# Side-chain replacements in a nanobody directed at precorrin-8X methylmutase

The starting design is a 118-residue nanobody that sits on a largely helical face of bacterial precorrin-8X/cobalt-precorrin-8 methylmutase. Nothing here is measured: structures and changes in binding are all computed. Numbering is sequential along each chain and follows no antibody scheme.

Target sequence: MMEYVKQPKEIEDKSMKIIRPYLEGMDLSEEEIAVYSRTIHASGDVEYAKLVTTSQDAVAAGLNALKNGADIYCDVEMVRTGINKKALAQLGGEVFCQVSAPEIAEAAKAEGITRSIAAMRAYGKRLDGNIVAIGNAPTALYEVLRLCSEENIRPVLIVGIPVGFVGAAESKEALVEQAPVPFVTVRGNKGGSPIAASVINALLYLLVQRTQMLYIEPNK

Starting design: EVQLVESGGGLVQPGGSLRLSCAASGFALFIYYMSWVRQAPGKGLEWIGRIKMSGKTDYNPSLQSLVTISRDNSKNTLYLQMNSLRAEDTATYYCARENVFRGEFDYWGQGTTVTVSS

Co-folded model of the target and the binder:
Amino acid sequence: MMEYVKQPKEIEDKSMKIIRPYLEGMDLSEEEIAVYSRTIHASGDVEYAKLVTTSQDAVAAGLNALKNGADIYCDVEMVRTGINKKALAQLGGEVFCQVSAPEIAEAAKAEGITRSIAAMRAYGKRLDGNIVAIGNAPTALYEVLRLCSEENIRPVLIVGIPVGFVGAAESKEALVEQAPVPFVTVRGNKGGSPIAASVINALLYLLVQRTQMLYIEPNK
Amino acid sequence: EVQLVESGGGLVQPGGSLRLSCAASGFALFIYYMSWVRQAPGKGLEWIGRIKMSGKTDYNPSLQSLVTISRDNSKNTLYLQMNSLRAEDTATYYCARENVFRGEFDYWGQGTTVTVSS
Repeated sequence: MMEYVKQPKEIEDKSMKIIRPYLEGMDLSEEEIAVYSRTIHASGDVEYAKLVTTSQDAVAAGLNALKNGADIYCDVEMVRTGINKKALAQLGGEVFCQVSAPEIAEAAKAEGITRSIAAMRAYGKRLDGNIVAIGNAPTALYEVLRLCSEENIRPVLIVGIPVGFVGAAESKEALVEQAPVPFVTVRGNKGGSPIAASVINALLYLLVQRTQMLYIEPNK
Repeated sequence: EVQLVESGGGLVQPGGSLRLSCAASGFALFIYYMSWVRQAPGKGLEWIGRIKMSGKTDYNPSLQSLVTISRDNSKNTLYLQMNSLRAEDTATYYCARENVFRGEFDYWGQGTTVTVSS
């Protein structure tokens, strides 16, 4: 409902004035603009305006889930550390990353699979109704797609933004074309942990009032 | 560009065996469900079976003892092995990429024709 706080941004948000013209004509909601803008800001690359791809309901699904205390499951620690845990905790959610856990290493070895795949498998049904954030490994994204199709696991949102020249573009195209659940991705080889985290943080900042950033100009 | 190109069709005698291939390009085959479908002259489409992302297979129950679907991910190629062929197996055989979430086939090959005749 009316939980969003819009602050006077004229002086303190010079990046948005620079970025917003690149989003003009894209038929984006204000919430979608916030997500796109944060990816551009995080990357320093205005090309992200045309590379970011969302399913129609992705931003609404993410906002609703986070508002209701959804957890976030990550493929690598860099994504987890990039997410604003204080803002998430105010909404009742928690962020997880288990790729480095000893039991994941053992499972990966026993099954002949990557640690990224093993971590996604180990999350399993905990992904139901929660958010998965992929910032590095194409194999993590492939495994999430397999879990959705073959094990009927339903994250509320996939932030699927692996990076690199081998497998990343293909995994993200599969996400877009298959669209098992709401998603946010970045077409092509670009992406990475800071970008995946920026999508989550954009959603969090739409929901959480930043009291230490608030001020009121005297003559307004 | 997504493309699927079937090959390996031709004339085969009753009781024979044949392996069809489907070369995929423009996408990684293993991250989609892939199906074989056939159409006998003057008849509708008949689903043969599929291979899932995991590599597990599902078959049309009426054909399951006669066919085997496999893939080679390093060659991005799907296969259909058919045994004990009969005249009724004369058909055009298609490979198709499945969107399991929408319940549809989004890309088809051109087909390869198998004729079973003495």

All three binding loops take part. In CDR1, F30, I31 and Y32 cover target Y142, A174 and Q178, while Y33 rests on target S149 and E150. In CDR2, K52, M53 and S54 gather around the same E150, and M53 also lies against target L145 and R146. In CDR3, R97 and N99 hold target E177, and F101 fits against target C148, S149, Q178 and P180. Each trial modifies the running best, initially this design.

## 1. K52L/V100I

Binder K52 lies against target E150, and V100 only grazes target S149. Computed binding goes down sharply, and the starting design stays. The variant cannot be placed reliably on the target. Leucine removes a positive charge beside a glutamate, a plausible cost, although the two replacements cannot be judged separately.

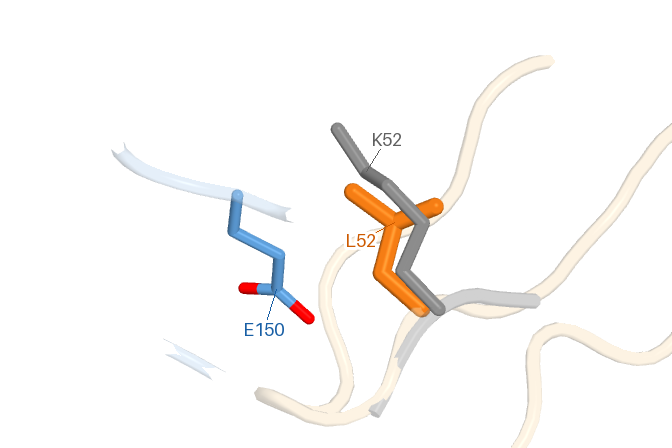
K52L beside target E150, with the old side chain in gray, the new one in orange and the target in blue. Each close-up shows one of several predicted models, with close polar atoms joined by dashes; the text follows the consensus of the predictions, so the two can differ.

## 2. I31F/S54T

Binder I31 touches target Y142 and A174 and hydrogen-bonds through its backbone to Q178; S54 bonds to target E150 through both backbone and side chain. The pair is predicted to impair binding severely and is dropped. No dependable pose emerges. Threonine keeps the hydroxyl, but its added methyl may disturb the geometry of the bonds to E150.

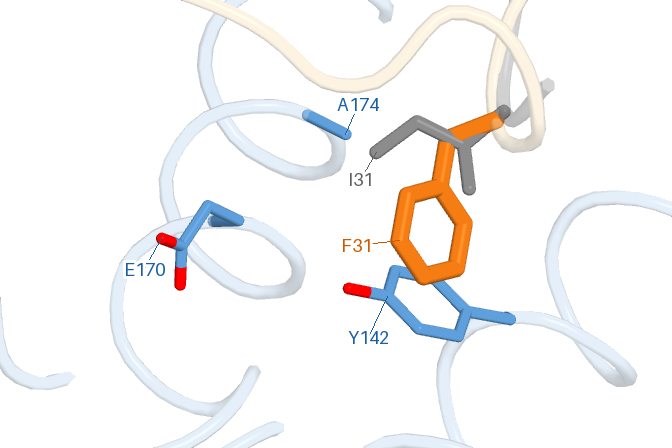
I31F overlaid on the earlier pose, with target Y142, E170 and A174.

## 3. M53F/F101Y

Binder M53 contacts target L145, R146 and E150, while F101 covers target C148, S149, Q178 and P180. Computed binding falls far below that of the start, leaving the complex poorly defined. A rigid ring may fit badly where flexible methionine follows the helix surface, but this trial alone cannot assign the loss.

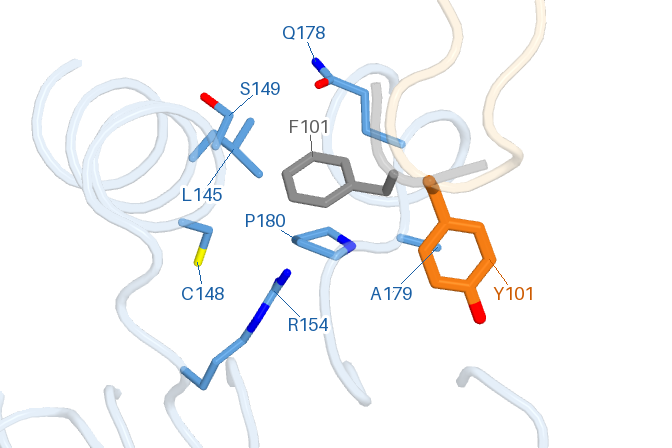
F101Y overlaid on the earlier pose, near target C148, S149, Q178 and P180.

## 4. M53S/S54H

Both binder residues hydrogen-bond to target E150, and M53 also covers target L145 and R146. Replacing them is predicted to impair binding greatly, so neither change is kept. The new contacts are uncertain. Serine is probably too short to supply methionine's packing, and histidine may be too bulky for the small hydroxyl's place.

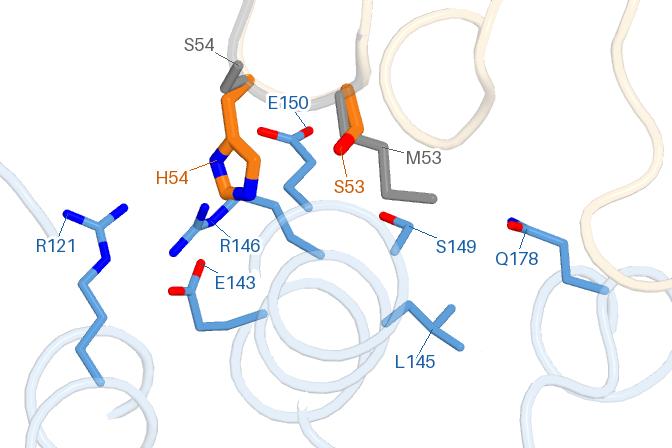
M53S/S54H overlaid on the earlier pose, near target L145, R146 and E150.

## 5. Y33L/F101R

Binder Y33 rests on target S149 and E150, and F101 on the adjoining patch around target C148 and P180. Computed binding goes down steeply, with no settled pose, and the start remains the running best. Removing both rings probably costs broad packing surfaces, and arginine brings charge to a partly nonpolar site.

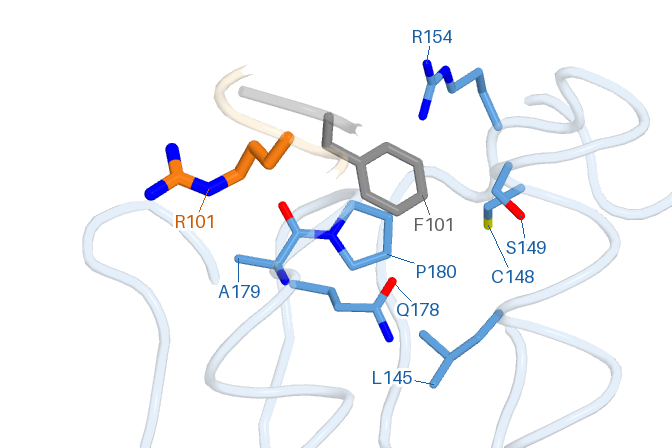
F101R overlaid on the earlier pose, near target C148, R154 and P180.

## 6. A28L/F101Y

Binder A28 has no steady contact, whereas F101 touches target C148, S149, Q178 and P180. Computed binding goes up, and this variant becomes the running best.

L28 reaches target E170, and Y101 keeps the ring's packing while adding a hydrogen bond to the backbone of target S149. Backbone bonding to target Q178 passes from binder I31 to E98 and V100. Either replacement could supply the gain. Since tyrosine is tolerated here, M53F is the likelier cause of the loss in trial 3.

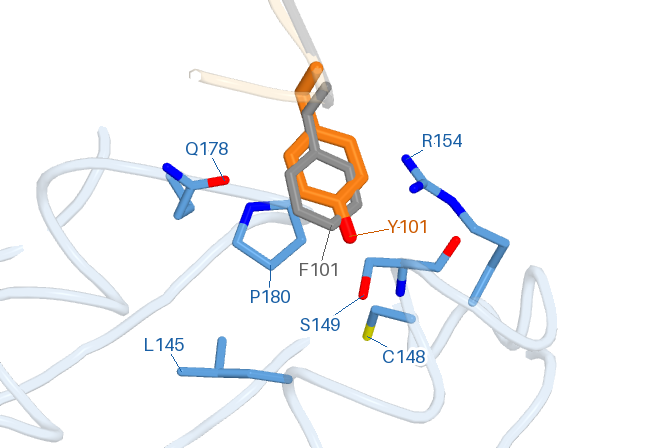
F101Y among target C148, S149, Q178 and P180.

## 7. I31L

In the running best, binder I31 lies against target Y142, E170 and A174. Leucine is predicted to improve binding and is carried forward. It touches the same residues, but the backbone bond from position 31 to target Q178 returns, while those from binder E98 and V100 disappear. Moving the side-chain branch away from the backbone may let CDR1 settle more comfortably.

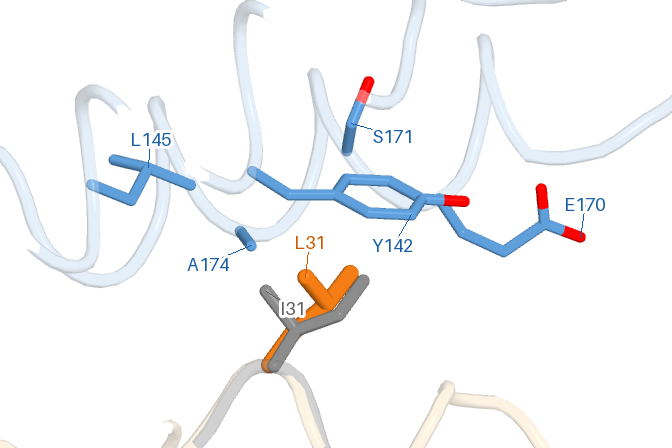
I31L among target Y142, E170 and A174.

## 8. M53L/N99K

Binder M53 lies along target L145 and R146, and N99 hydrogen-bonds to the backbone of target E177. A large drop in computed binding follows, and the pair is discarded. Without a reliable pose the cause is conjectural: branched leucine may not follow methionine's path, and lysine may be too long to reproduce asparagine's bond.

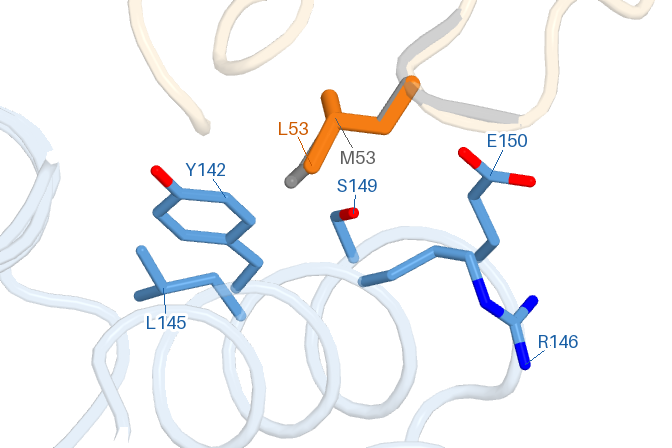
M53L overlaid on the earlier pose, near target L145, R146 and E150.

## 9. L31Y/Y101F/R102K/E104I

Binder L31 touches target Y142, E170 and A174. Y101 bonds to the backbone of target S149 and also covers Q178 and P180, while binder R102 and E104 have no lasting contacts. Together the replacements are predicted to improve binding, and all four enter the running best.

Y31 spans target Y142, L145, S171 and A174, keeps the backbone bond to Q178 and adds a hydrogen bond to the backbone of P138. Binder M53 gains packing and a backbone bond with target Y142. F101 gives up the bond to target S149 but touches C148; K102 brushes target E177 and Q178, and binder I104 makes no steady contact. The ring at 31, filling space between target helices, is an attractive explanation, though its effect is not isolated.

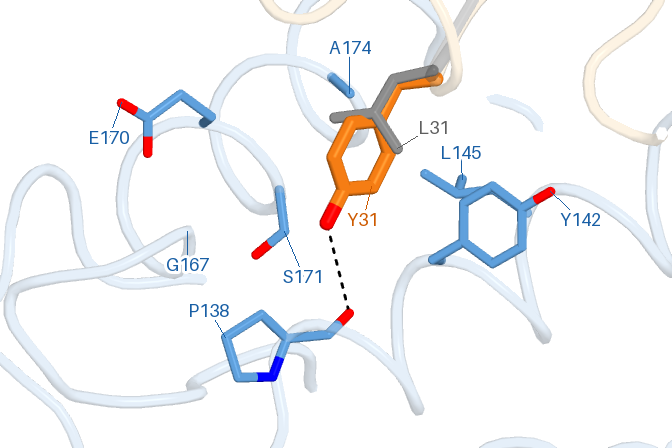
L31Y among target P138, Y142, L145, S171 and A174.

## 10. R97K

Binder R97 forms a salt bridge with target E177. With lysine, computed binding goes down, so arginine stays. The salt bridge survives, while binder Y31 exchanges contact with target L145 for E170. Charge alone therefore seems insufficient; arginine's longer reach and flat guanidinium group may hold the loops in a better position.

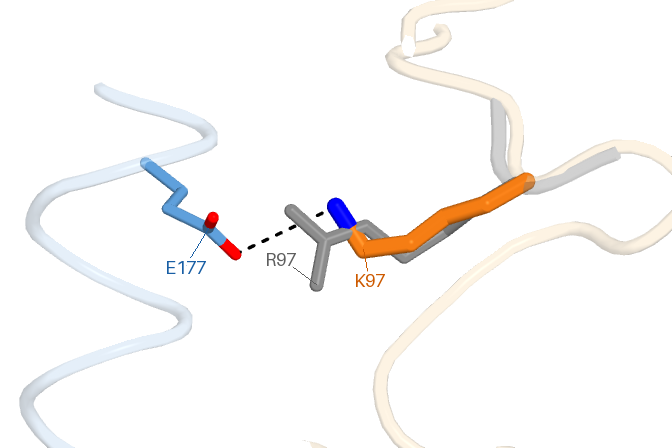
R97K beside target E177.

## 11. Y31I/N99E

Binder Y31 fills the site between target Y142 and A174, and N99 bonds to the backbone of target E177 and touches Q178. These replacements are predicted to impair binding heavily and are rejected. No clear arrangement is found. Isoleucine permits a pose in the starting design, so suspicion falls more on glutamate, whose side chain cannot donate a hydrogen bond and may repel E177.

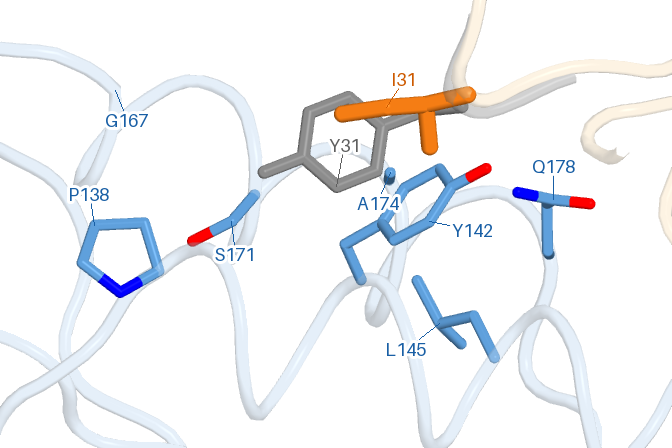
Y31I overlaid on the earlier pose, near target P138, Y142 and A174.

## 12. S54K

Binder S54 engages target E150 through its backbone and its hydroxyl. This replacement alone sends computed binding far down, and serine is retained. The variant has no trustworthy pose. Although lysine complements glutamate's charge, the site appears to need a compact hydrogen-bonding group, consistent with the losses in the threonine and histidine variants.

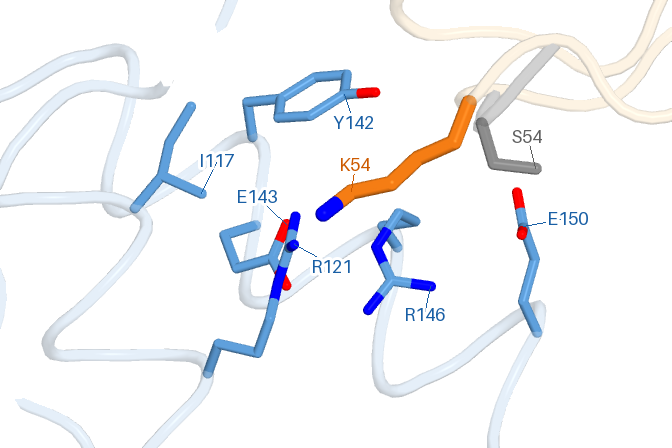
S54K overlaid on the earlier pose, near target R121, R146 and E150.

## 13. L28P/Y31F

Binder L28 touches target E170, and Y31 supplements its packing with a hydrogen bond to the backbone of target P138. Computed binding is essentially unchanged, and the running best stands. P28 still touches E170, and F31 keeps the ring's packing without the bond to P138. Unless the replacements offset each other, the ring matters more than its hydroxyl, which also points to S54T as the liability in trial 2.

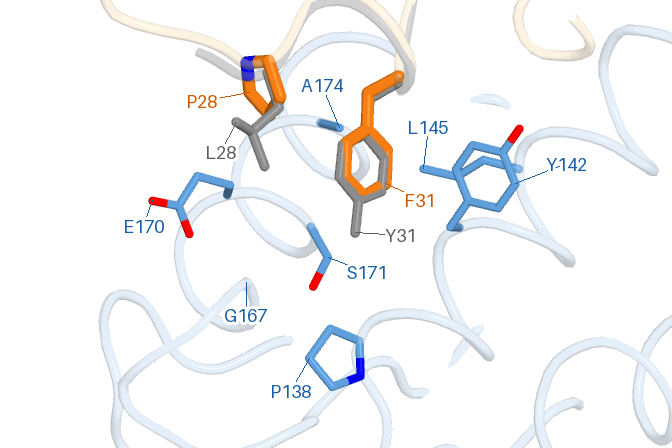
L28P/Y31F with target P138, Y142, E170 and A174.

## 14. Y32W/S54K

Binder Y32 rests on target A174 and Q178 and hydrogen-bonds to E177; S54 bonds to target E150. The combination is predicted to impair binding drastically and is set aside, its placement unresolved. S54K does similar damage alone, so the trial says little about tryptophan at 32.

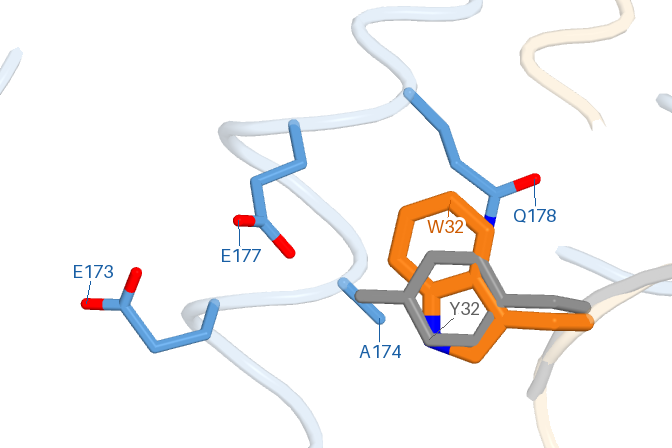
Y32W overlaid on the earlier pose, near target E173, A174, E177 and Q178.

## 15. Y31F/Y32F/Y33N/V100P

Binder Y31, Y32 and Y33 pack across the site and hydrogen-bond to target P138, E177 and S149, respectively; V100 also touches S149. Computed binding goes down by a wide margin, and nothing is carried forward.

The nanobody shifts to another surface. F31 meets the target's I104 and A122, F32 and N33 graze target R126, and P100 grazes target K125. Because F31 is tolerated in trial 13, the likelier causes are the lost hydroxyl at 32, the lost ring at 33 or proline's constraint on CDR3.

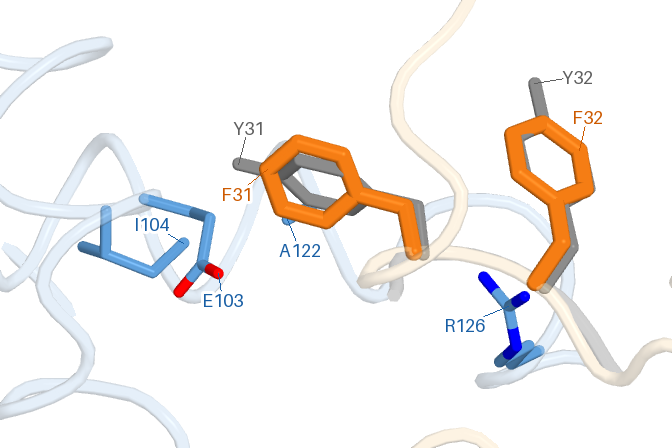
Y31F/Y32F with the old binder overlaid on the new pose, near target I104, A122 and R126.

## 16. Y31N

The ring of binder Y31 contacts target Y142, L145, S171 and A174. Asparagine is predicted to impair binding severely, and tyrosine stays. No convincing complex results. A short polar amide can form hydrogen bonds, but probably cannot replace the nonpolar surface that aromatic and aliphatic residues offer here.

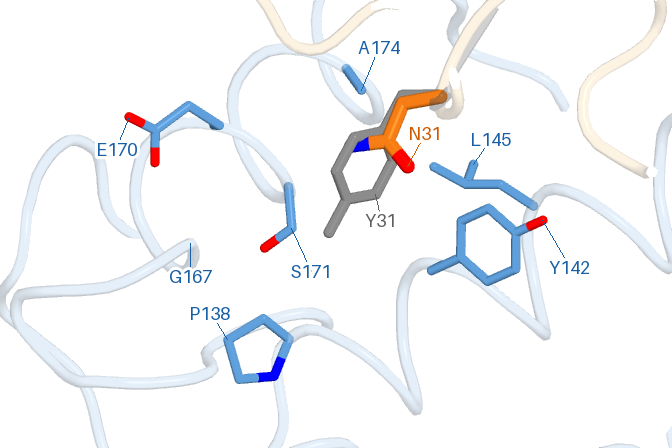
Y31N overlaid on the earlier pose, near target Y142, L145, S171 and A174.

## 17. Y31L/K102R

Binder Y31 reaches target P138, L145 and S171 as well as Y142 and A174, while K102 skims target E177 and Q178. On restoring the earlier residues, computed binding goes down, and the running best is kept.

L31 touches target Y142, E170 and A174 but loses P138, L145 and S171, and binder M53 loses its contacts with Y142. R102 gains a hydrogen bond to the backbone of target Q178. The pattern suggests that losing the ring outweighs this bond, although neither replacement is tested alone.

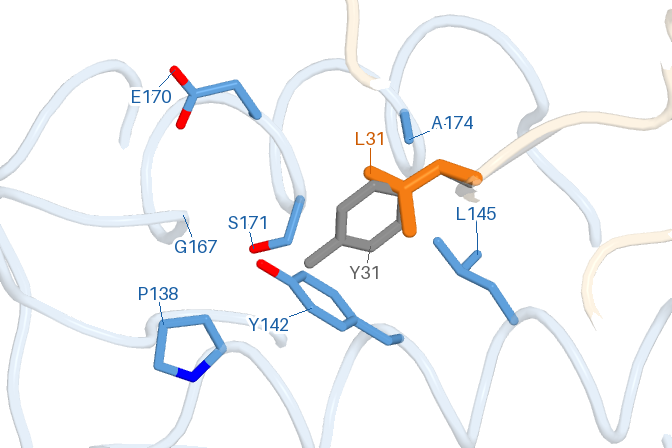
Y31L among target P138, Y142, L145, E170 and A174.

## 18. F30V/R97M

Binder F30 leans on target Y142, and R97 pairs with target E177. Computed binding drops steeply, and the variant, which has no dependable pose, is not adopted. Methionine cannot form the salt bridge, and valine may fall short of Y142; either loss could be responsible.

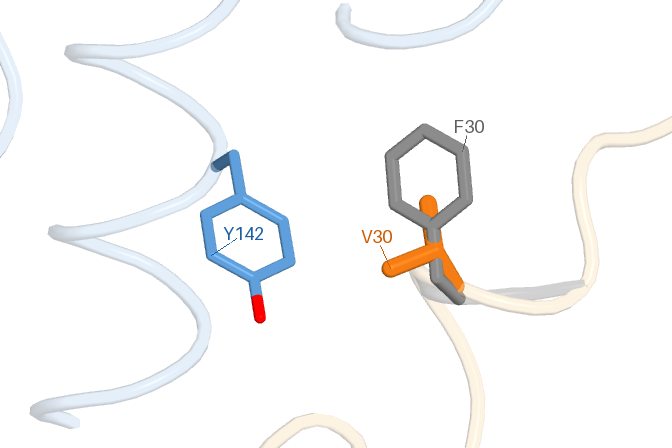
F30V overlaid on the earlier pose, beside target Y142.

## The resulting design and the target's preferences

The best design overall comes from trial 9 and is predicted to bind far better than the start. It carries A28L/I31Y/R102K/E104I, position 101 having returned to phenylalanine.

Final design: EVQLVESGGGLVQPGGSLRLSCAASGFLLFYYYMSWVRQAPGKGLEWIGRIKMSGKTDYNPSLQSLVTISRDNSKNTLYLQMNSLRAEDTATYYCARENVFKGIFDYWGQGTTVTVSS

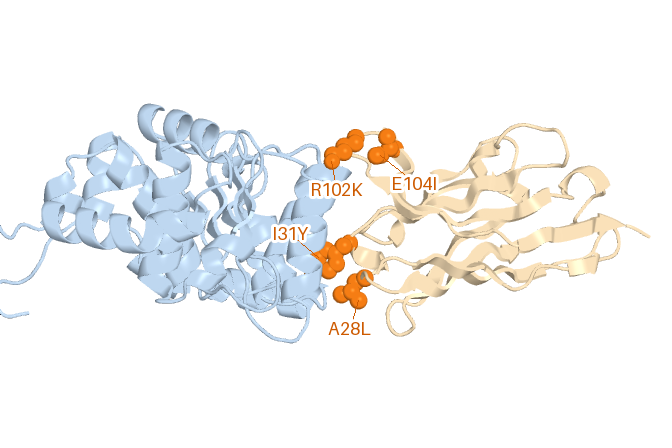
The whole final complex, with the target in pale blue, the binder in pale orange and side chains that differ from the start as orange spheres.

The predictions favor an aromatic ring at binder position 31, set among target Y142, L145, S171 and A174. Tyrosine and phenylalanine appear comparable, leucine less suitable and isoleucine less suitable than leucine, while asparagine is strongly disfavored. Either phenylalanine or tyrosine serves at 101, against target S149, Q178 and P180, and either leucine or proline at 28 reaches target E170. The favored designs also keep F30, Y32, Y33, K52, M53 and V100, though the evidence for these comes only from combined replacements. No separate benefit is established for binder K102 or I104.

Around this packing, two target glutamates appear to need precisely shaped partners. For E150 the predictions favor a small serine at binder position 54, and for E177 arginine at 97, probably supported by asparagine at 99. They argue against enlarging residue 54, exchanging the flexible methionine at 53, removing rings from CDR1, or choosing a side chain for charge alone: lysine lowers computed binding at both 54 and 97, even though each position faces a glutamate.